The target was a YolD-like family protein from Bacillaceae, with the sequence: MIRDRGLKKWKGFFMPEHISMLNKCYVDGKKLKKPVIDEQEFEEIGVIVMESLNYLVQIKLTVWQEGYFKYHSGVVSKVDQLMKYILLEIEGRNERIMIGNITGAERI

The starting nanobody, numbered sequentially along the chain, was: QLQLVESGGGLVQAGGSLRLSCTASGSISQMGWFRQGPGKEREFVAVINWDKGNTYYVDSVKGRFTISRDNAKNTLYLQMNSLKSEDTAVYYCAAIYSGSILERYWGKGTRVTVSS

Predicted complex (target, then binder):
Amino acid sequence: MIRDRGLKKWKGFFMPEHISMLNKCYVDGKKLKKPVIDEQEFEEIGVIVMESLNYLVQIKLTVWQEGYFKYHSGVVSKVDQLMKYILLEIEGRNERIMIGNITGAERI
Amino acid sequence: QLQLVESGGGLVQAGGSLRLSCTASGSISQMGWFRQGPGKEREFVAVINWDKGNTYYVDSVKGRFTISRDNAKNTLYLQMNSLKSEDTAVYYCAAIYSGSILERYWGKGTRVTVSS
Repeated sequence: MIRDRGLKKWKGFFMPEHISMLNKCYVDGKKLKKPVIDEQEFEEIGVIVMESLNYLVQIKLTVWQEGYFKYHSGVVSKVDQLMKYILLEIEGRNERIMIGNITGAERI
Repeated sequence: QLQLVESGGGLVQAGGSLRLSCTASGSISQMGWFRQGPGKEREFVAVINWDKGNTYYVDSVKGRFTISRDNAKNTLYLQMNSLKSEDTAVYYCAAIYSGSILERYWGKGTRVTVSS
């Protein structure tokens, strides 16, 4: 497992304070509530995302979108820590995924 | 501006050696080598963390390939020994530059052909 500067930067972006604010905006009696992921879950997601960027590992991301979970599988081509998104390359095209909406990651 | 230029590819007999090099501009966080064999997807070969010098290799090349760097020349090397026919591929240099945007940049590739 590579220890690198990417993992430390990833943790900085996933502070619980920022995610908690987003969850408050989505309370709806009919829709599912956006999950709040803890710091350990963020670290695990970050490791898998950076592994994909560094080694071209195929990964599956769980993404909260408009009241539902969606799954995207591909290889991470970019992590933008300023604008807080990643690009996931799926079959030759890039899908832009906001870091704050990623709720799970796993290696395929 | 952000250019990666590989060199050192060619035709070599099985059991032989080649040395690849790749020169980059700018501040580097990580550099590495990837390869794409005929009809295959691009795969990881070796990577070096630029500051600390930590190296990682895919299992199939351990003991045969050595990645190294020259900080003064901003140059990455891959020494490939005991080459096998399955090492035949286009080898790509790749870099992740230092900064808040972590994105992999690719060289044009250099062809390595290992004849049996």

No affinities were measured, and every structure and outcome described here is a computed prediction.

Introduced into the starting nanobody, the first parent, Y56F and R104L produced a large loss in predicted binding. Y56 had rested against target M1 and I2, while R104 had contacted target L56 and hydrogen-bonded to the backbone of target L53 and V76. The variant could not be placed reliably. A leucine side chain cannot donate such bonds, a plausible cause, although Y56F may have contributed.

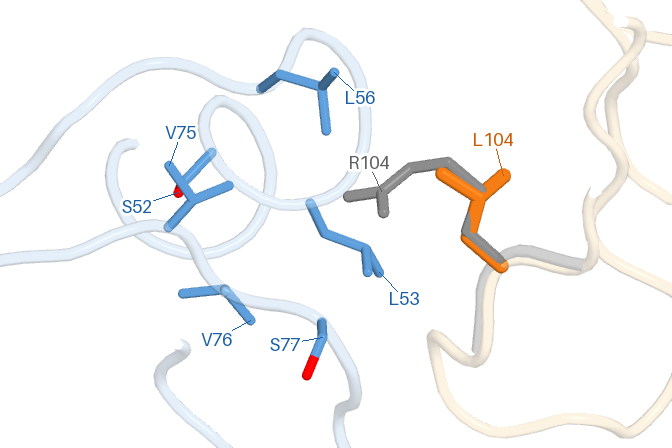
R104L overlaid on the parent pose near target L53, L56 and V76, with the old side chain gray, the new one orange and target residues blue. Dashes in these pictures mark polar contacts in a single prediction; the discussion ignores those that don't recur across predictions.

N49E with S100P was predicted to bind better. N49 had only grazed target D4, whereas the longer E49 lay against target L7 and hydrogen-bonded to its backbone. P100 preserved the backbone bond to target Q81 and the contact with L82, perhaps while stiffening the binder loop, although G99 lost its bond to target K9. This design became the parent.

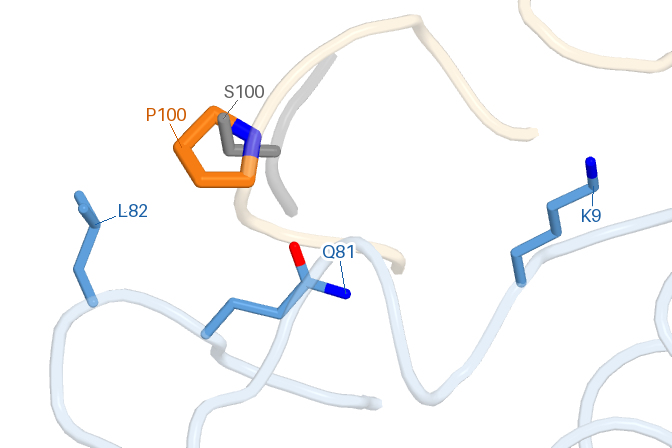
S100P beside target K9, Q81 and L82.

For the binder carrying E49L, Y56M and G99L, modelled association was strongly disfavored relative to the parent. E49 and Y56 had both contacted target L7, and G99 had brushed target Q81. No dependable structure emerged, so the loss of glutamate's hydrogen bond and crowding at position 99 remained conjectures.

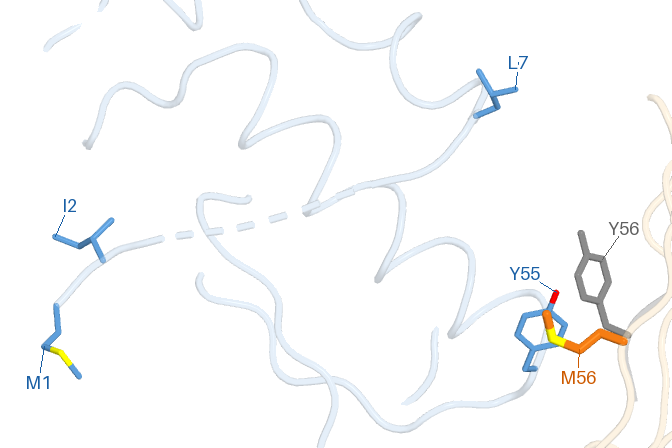
Y56M with target M1, I2, L7 and Y55.

Together, S29Y, E49R and I101W produced a large computed loss in binding. S29 had scarcely reached target K8, and I101 had lain against target K78 and D80. The new binding mode was uncertain, but reversing the charge beside target L7 or substituting a bulky indole for isoleucine may have been responsible.

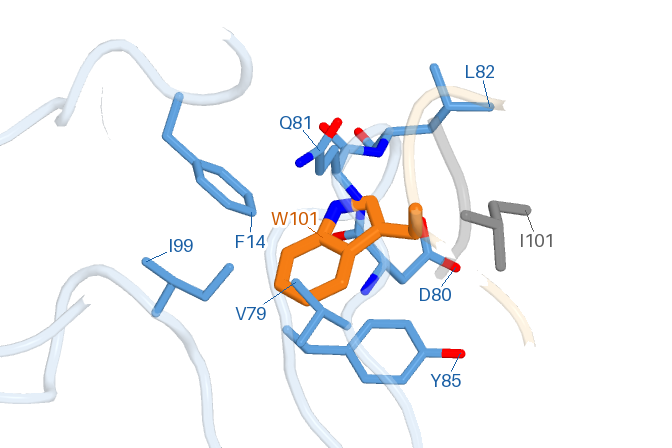
I101W overlaid on the parent pose near target D80, Q81 and L82.

E49N, G99T and I101W were jointly predicted to be far worse. They shortened the side chain that had reached target L7 and added bulk beside target K78, D80 and Q81. Without a reliable pose, these effects could not be separated.

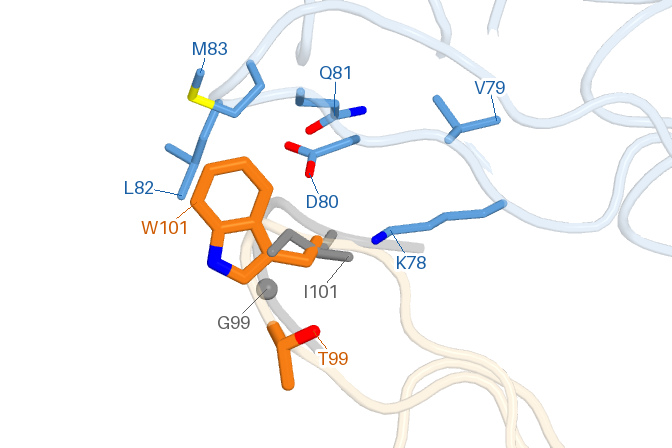
I101W and G99T overlaid on the parent pose along target K78 to M83.

With S29D and E49Q, predicted association was disfavored relative to the parent. D29 only skimmed target K9, and Q49 exchanged the bond to target L7 for contact with target R5. G99 regained its bond to target K9, apparently without making up the difference.

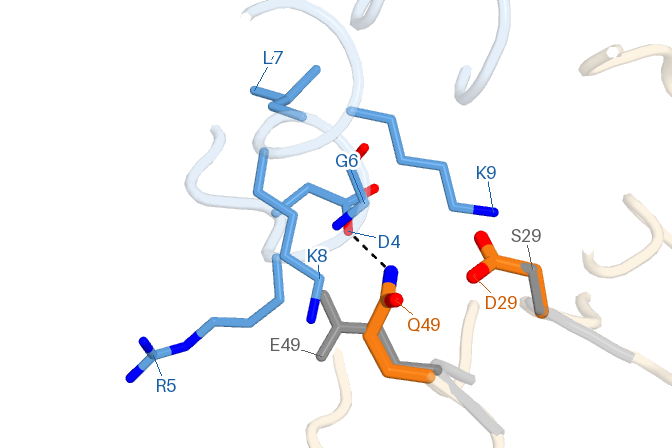
E49Q and S29D beside target D4 to K9.

Introducing Y56W, G99I and E103I caused a steep fall in predicted binding. The original residues had met target L7, Q81 (marginally) and K78, respectively, and the variant had no trustworthy pose. Removing a negative charge beside target K78 could have been costly, as could enlarging the other two positions.

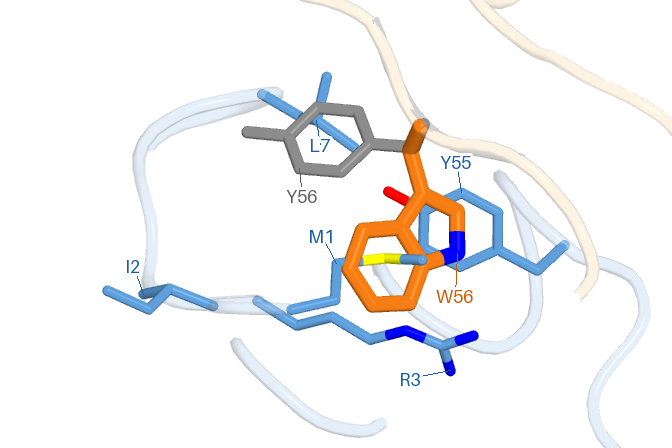
Y56W overlaid on the parent pose near target I2, L7 and Y55.

For E49K, G99A and L102I, the prediction was far worse binding. K49 lost target L7 and merely grazed target N54, while A99 remained marginal to target Q81. I102 kept its backbone bond to target V79 and contact with M50, but traded target K8 for L53. New contacts from I96 to target N54 and from R104 to target S77 evidently did not compensate.

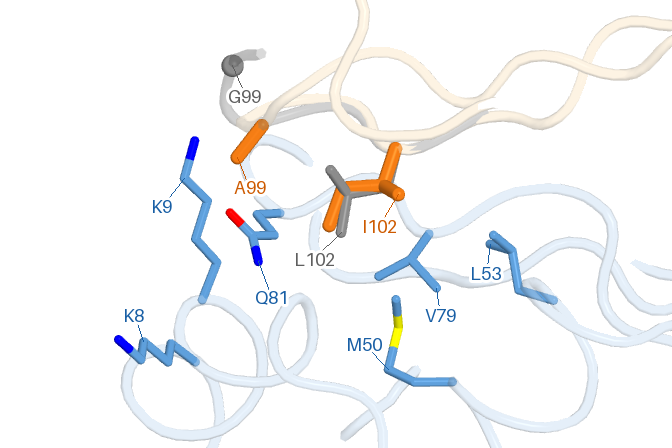
L102I and G99A with target M50, L53, V79 and Q81.

For the binder carrying S29Y and N54D, modelled association was favored over the parent. Y29 lightly touched target M50 and N54 instead of K8, and binder position 54 made no persistent contact before or after. Y56 now met target Y55, while R104 gained a bond to the backbone of target N54 but lost its packing against L53 and L56. The benefit may therefore have come from resettling against this helix. Both changes were carried forward.

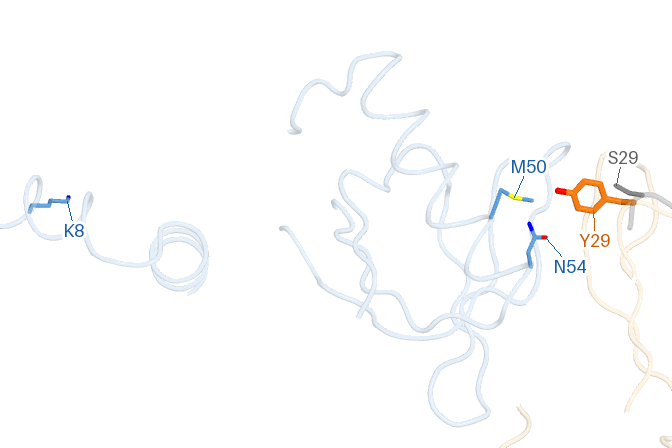
S29Y with target K8, M50 and N54.

In this new parent, P100G and L102Y produced a large loss in computed binding. The backbone bonds to target Q81 and V79 survived, but G100 lost target L82, and Y102 contacted target K9 and Q81 instead of L53. Glycine probably loosened the loop, and tyrosine may have been too large for leucine's hydrophobic site.

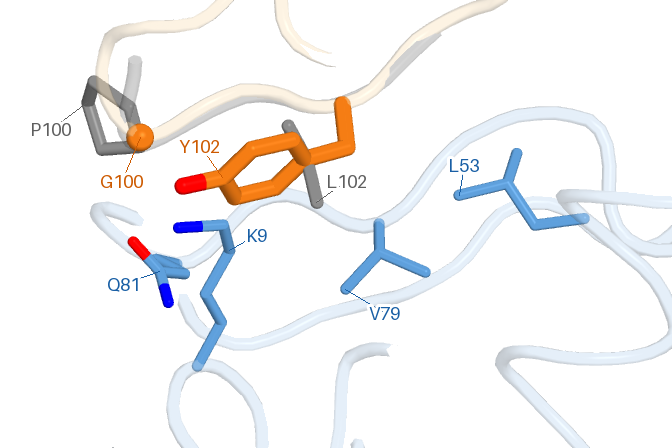
L102Y and P100G near target K9, L53, V79 and Q81, with the parent overlaid on the new pose.

Q30S with I96W was predicted to bind worse. Q30 had hydrogen-bonded to target N54, whereas the shorter serine only brushed target R5. W96 kept target L53 and added N54, but I101 lost target L82, and an R104 bond moved from target N54 to V76. Extra packing seemingly did not offset the lost interactions.

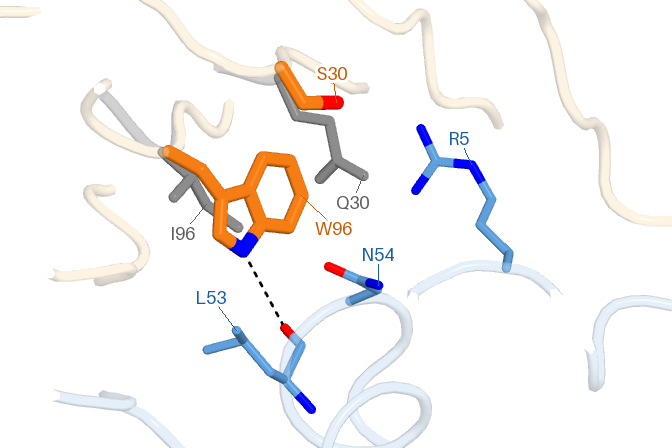
I96W and Q30S near target R5, L53 and N54, with the parent overlaid on the new pose.

With Y29F, Y56W and L102I, computed association was strongly disfavored. F29 moved to target R5 and K9, and W56 left target Y55 for I2 and R5. Although I102 contacted target K9, M50, L53 and V79, binder Q30, V47 and I96 lost interactions with target N54, Y55 and L53, respectively, suggesting a poorer overall fit to the helix.

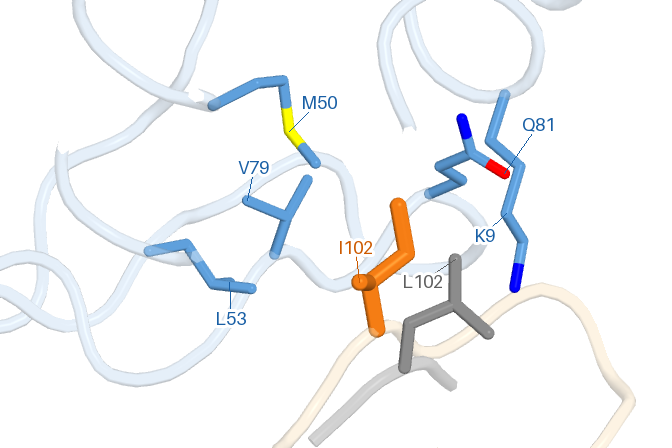
L102I near target K9, M50, L53 and V79, with the parent overlaid on the new pose.

Added to the parent, Y29I, I96L and R104V sharply reduced predicted binding. Y29 and I96 had faced the target helix, and R104 had bonded to its backbone at L53 and N54. No convincing pose was obtained, but valine's short, nonpolar side chain could not have supplied those bonds.

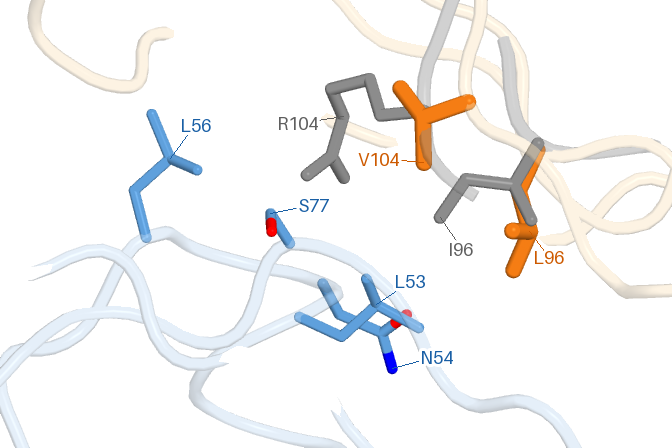
R104V and I96L overlaid on the parent pose near target L53, N54 and L56.

The combination of Y56R, I101L and L102N was computed to be far worse. Y56 had contacted target Y55, I101 had spanned target K78, D80 and L82, and L102 had met target L53. The new arrangement was unresolved, although polar asparagine seemed an unsuitable partner for that hydrophobic residue.

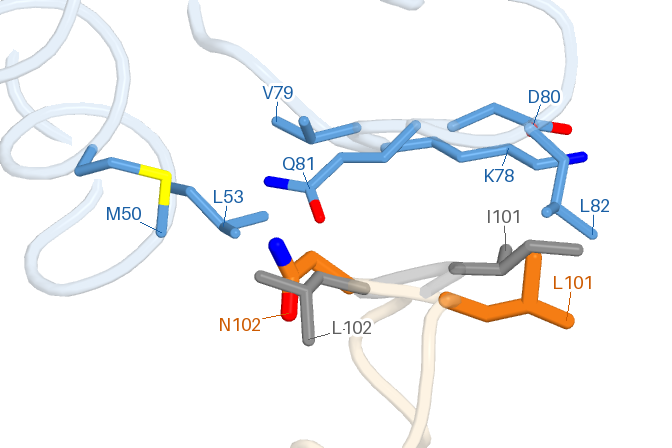
L102N and I101L overlaid on the parent pose near target L53, K78, V79 and D80.

For the binder carrying I101L and L102V, predicted association fell far below that of the parent. Both changes preserved hydrophobicity beside target L53 and the K78 to D80 strand, yet no reliable complex resulted. Side-chain length and branching thus appeared to matter at one or both positions.

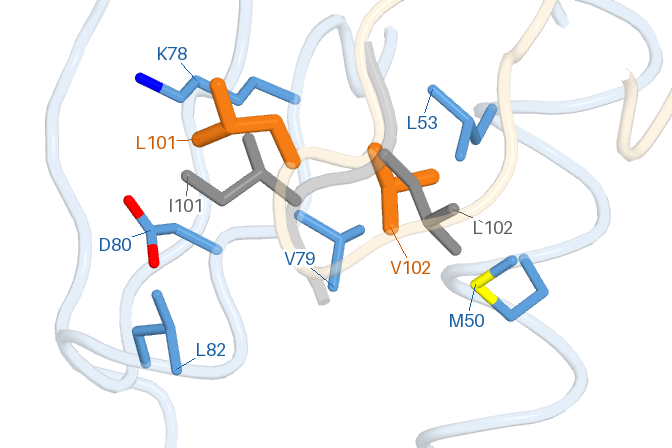
L102V and I101L overlaid on the parent pose near target M50, L53, K78 and D80.

Y56R and R104Y together produced a large loss in modelled binding. They removed an aromatic partner of target Y55 and placed a rigid ring where a flexible cation had reached the backbone of target L53 and N54. The pose was uncertain, and either change could have been responsible.

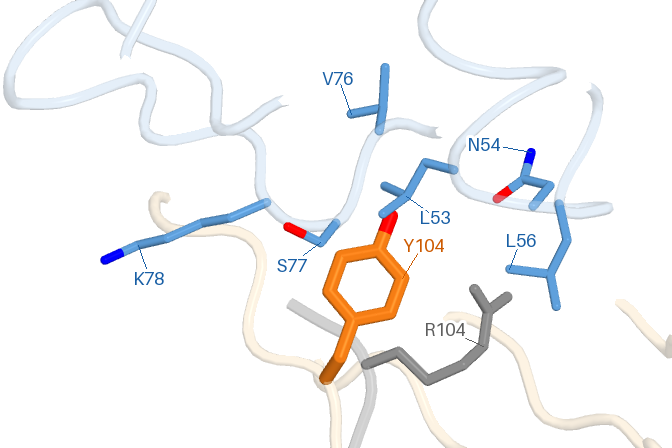
R104Y overlaid on the parent pose near target L53, N54 and S77.

K52S, Y97T and R104K were together predicted to bind far better. K104 retained the bonds to the backbone of target L53 and N54, as suits an ammonium group near carbonyl oxygens, and added a main-chain bond to target S77. F34 gained target Y55 as Y56 lost it, while Q30 lost its bond to target N54 and I101 its contact with target L82. Positions 52 and 97 made no lasting contact before or after, but could have acted indirectly, so the gain could not be assigned to lysine alone. All three changes were kept.

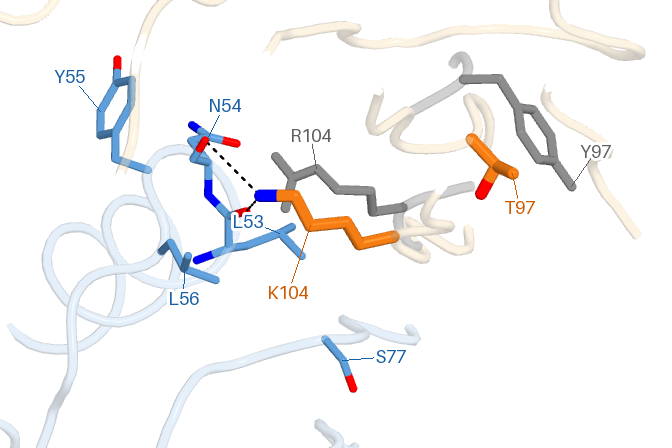
R104K and Y97T with target L53 to L56 and S77.

This design was the best overall, with a confidently modelled interface and far better predicted binding than the start. It carried S29Y, N49E, K52S, N54D, Y97T, S100P and R104K: QLQLVESGGGLVQAGGSLRLSCTASGSIYQMGWFRQGPGKEREFVAVIEWDSGDTYYVDSVKGRFTISRDNAKNTLYLQMNSLKSEDTAVYYCAAITSGPILEKYWGKGTRVTVSS

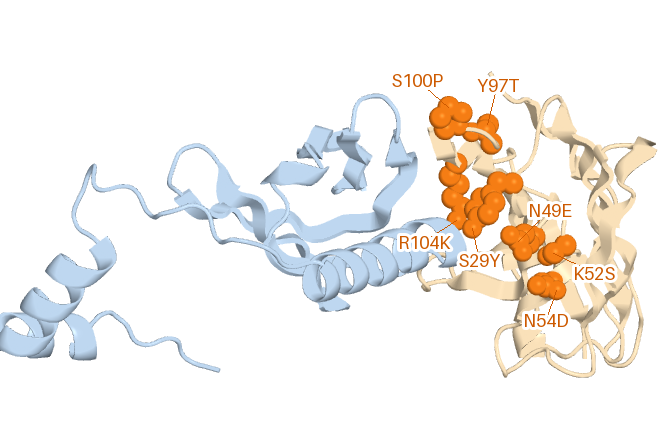
The final complex, with the target pale blue, the binder pale orange and side chains differing from the start as orange spheres.

Overall, the predictions favored a binder loop that paired its backbone at positions 100, 102 and 104 with target Q81, V79 and S77. The preferred side chains were proline at 100 against target L82, isoleucine at 101 and glutamate at 103 beside target K78, and leucine at 102 against target M50 and L53. Position 104 suited a flexible, positively charged donor, lysine in the best design, directed at the backbone of target L53 and N54. Around this core, binder Y29, Q30 and I96 met target M50, N54 and L53, respectively, while F34, R42, F44, V47 and W106 formed a largely hydrophobic surface for target Y55 and L56. Glutamate was favored at 49, although its contact with target L7 was absent from the final model.

The predictions disfavored designs that enlarged G99, reshaped I96, I101 or L102 even conservatively, replaced E49 or Y56, or put an uncharged residue at 104. Because those changes were always made in combination, each warning applied more firmly to the whole design than to any single position.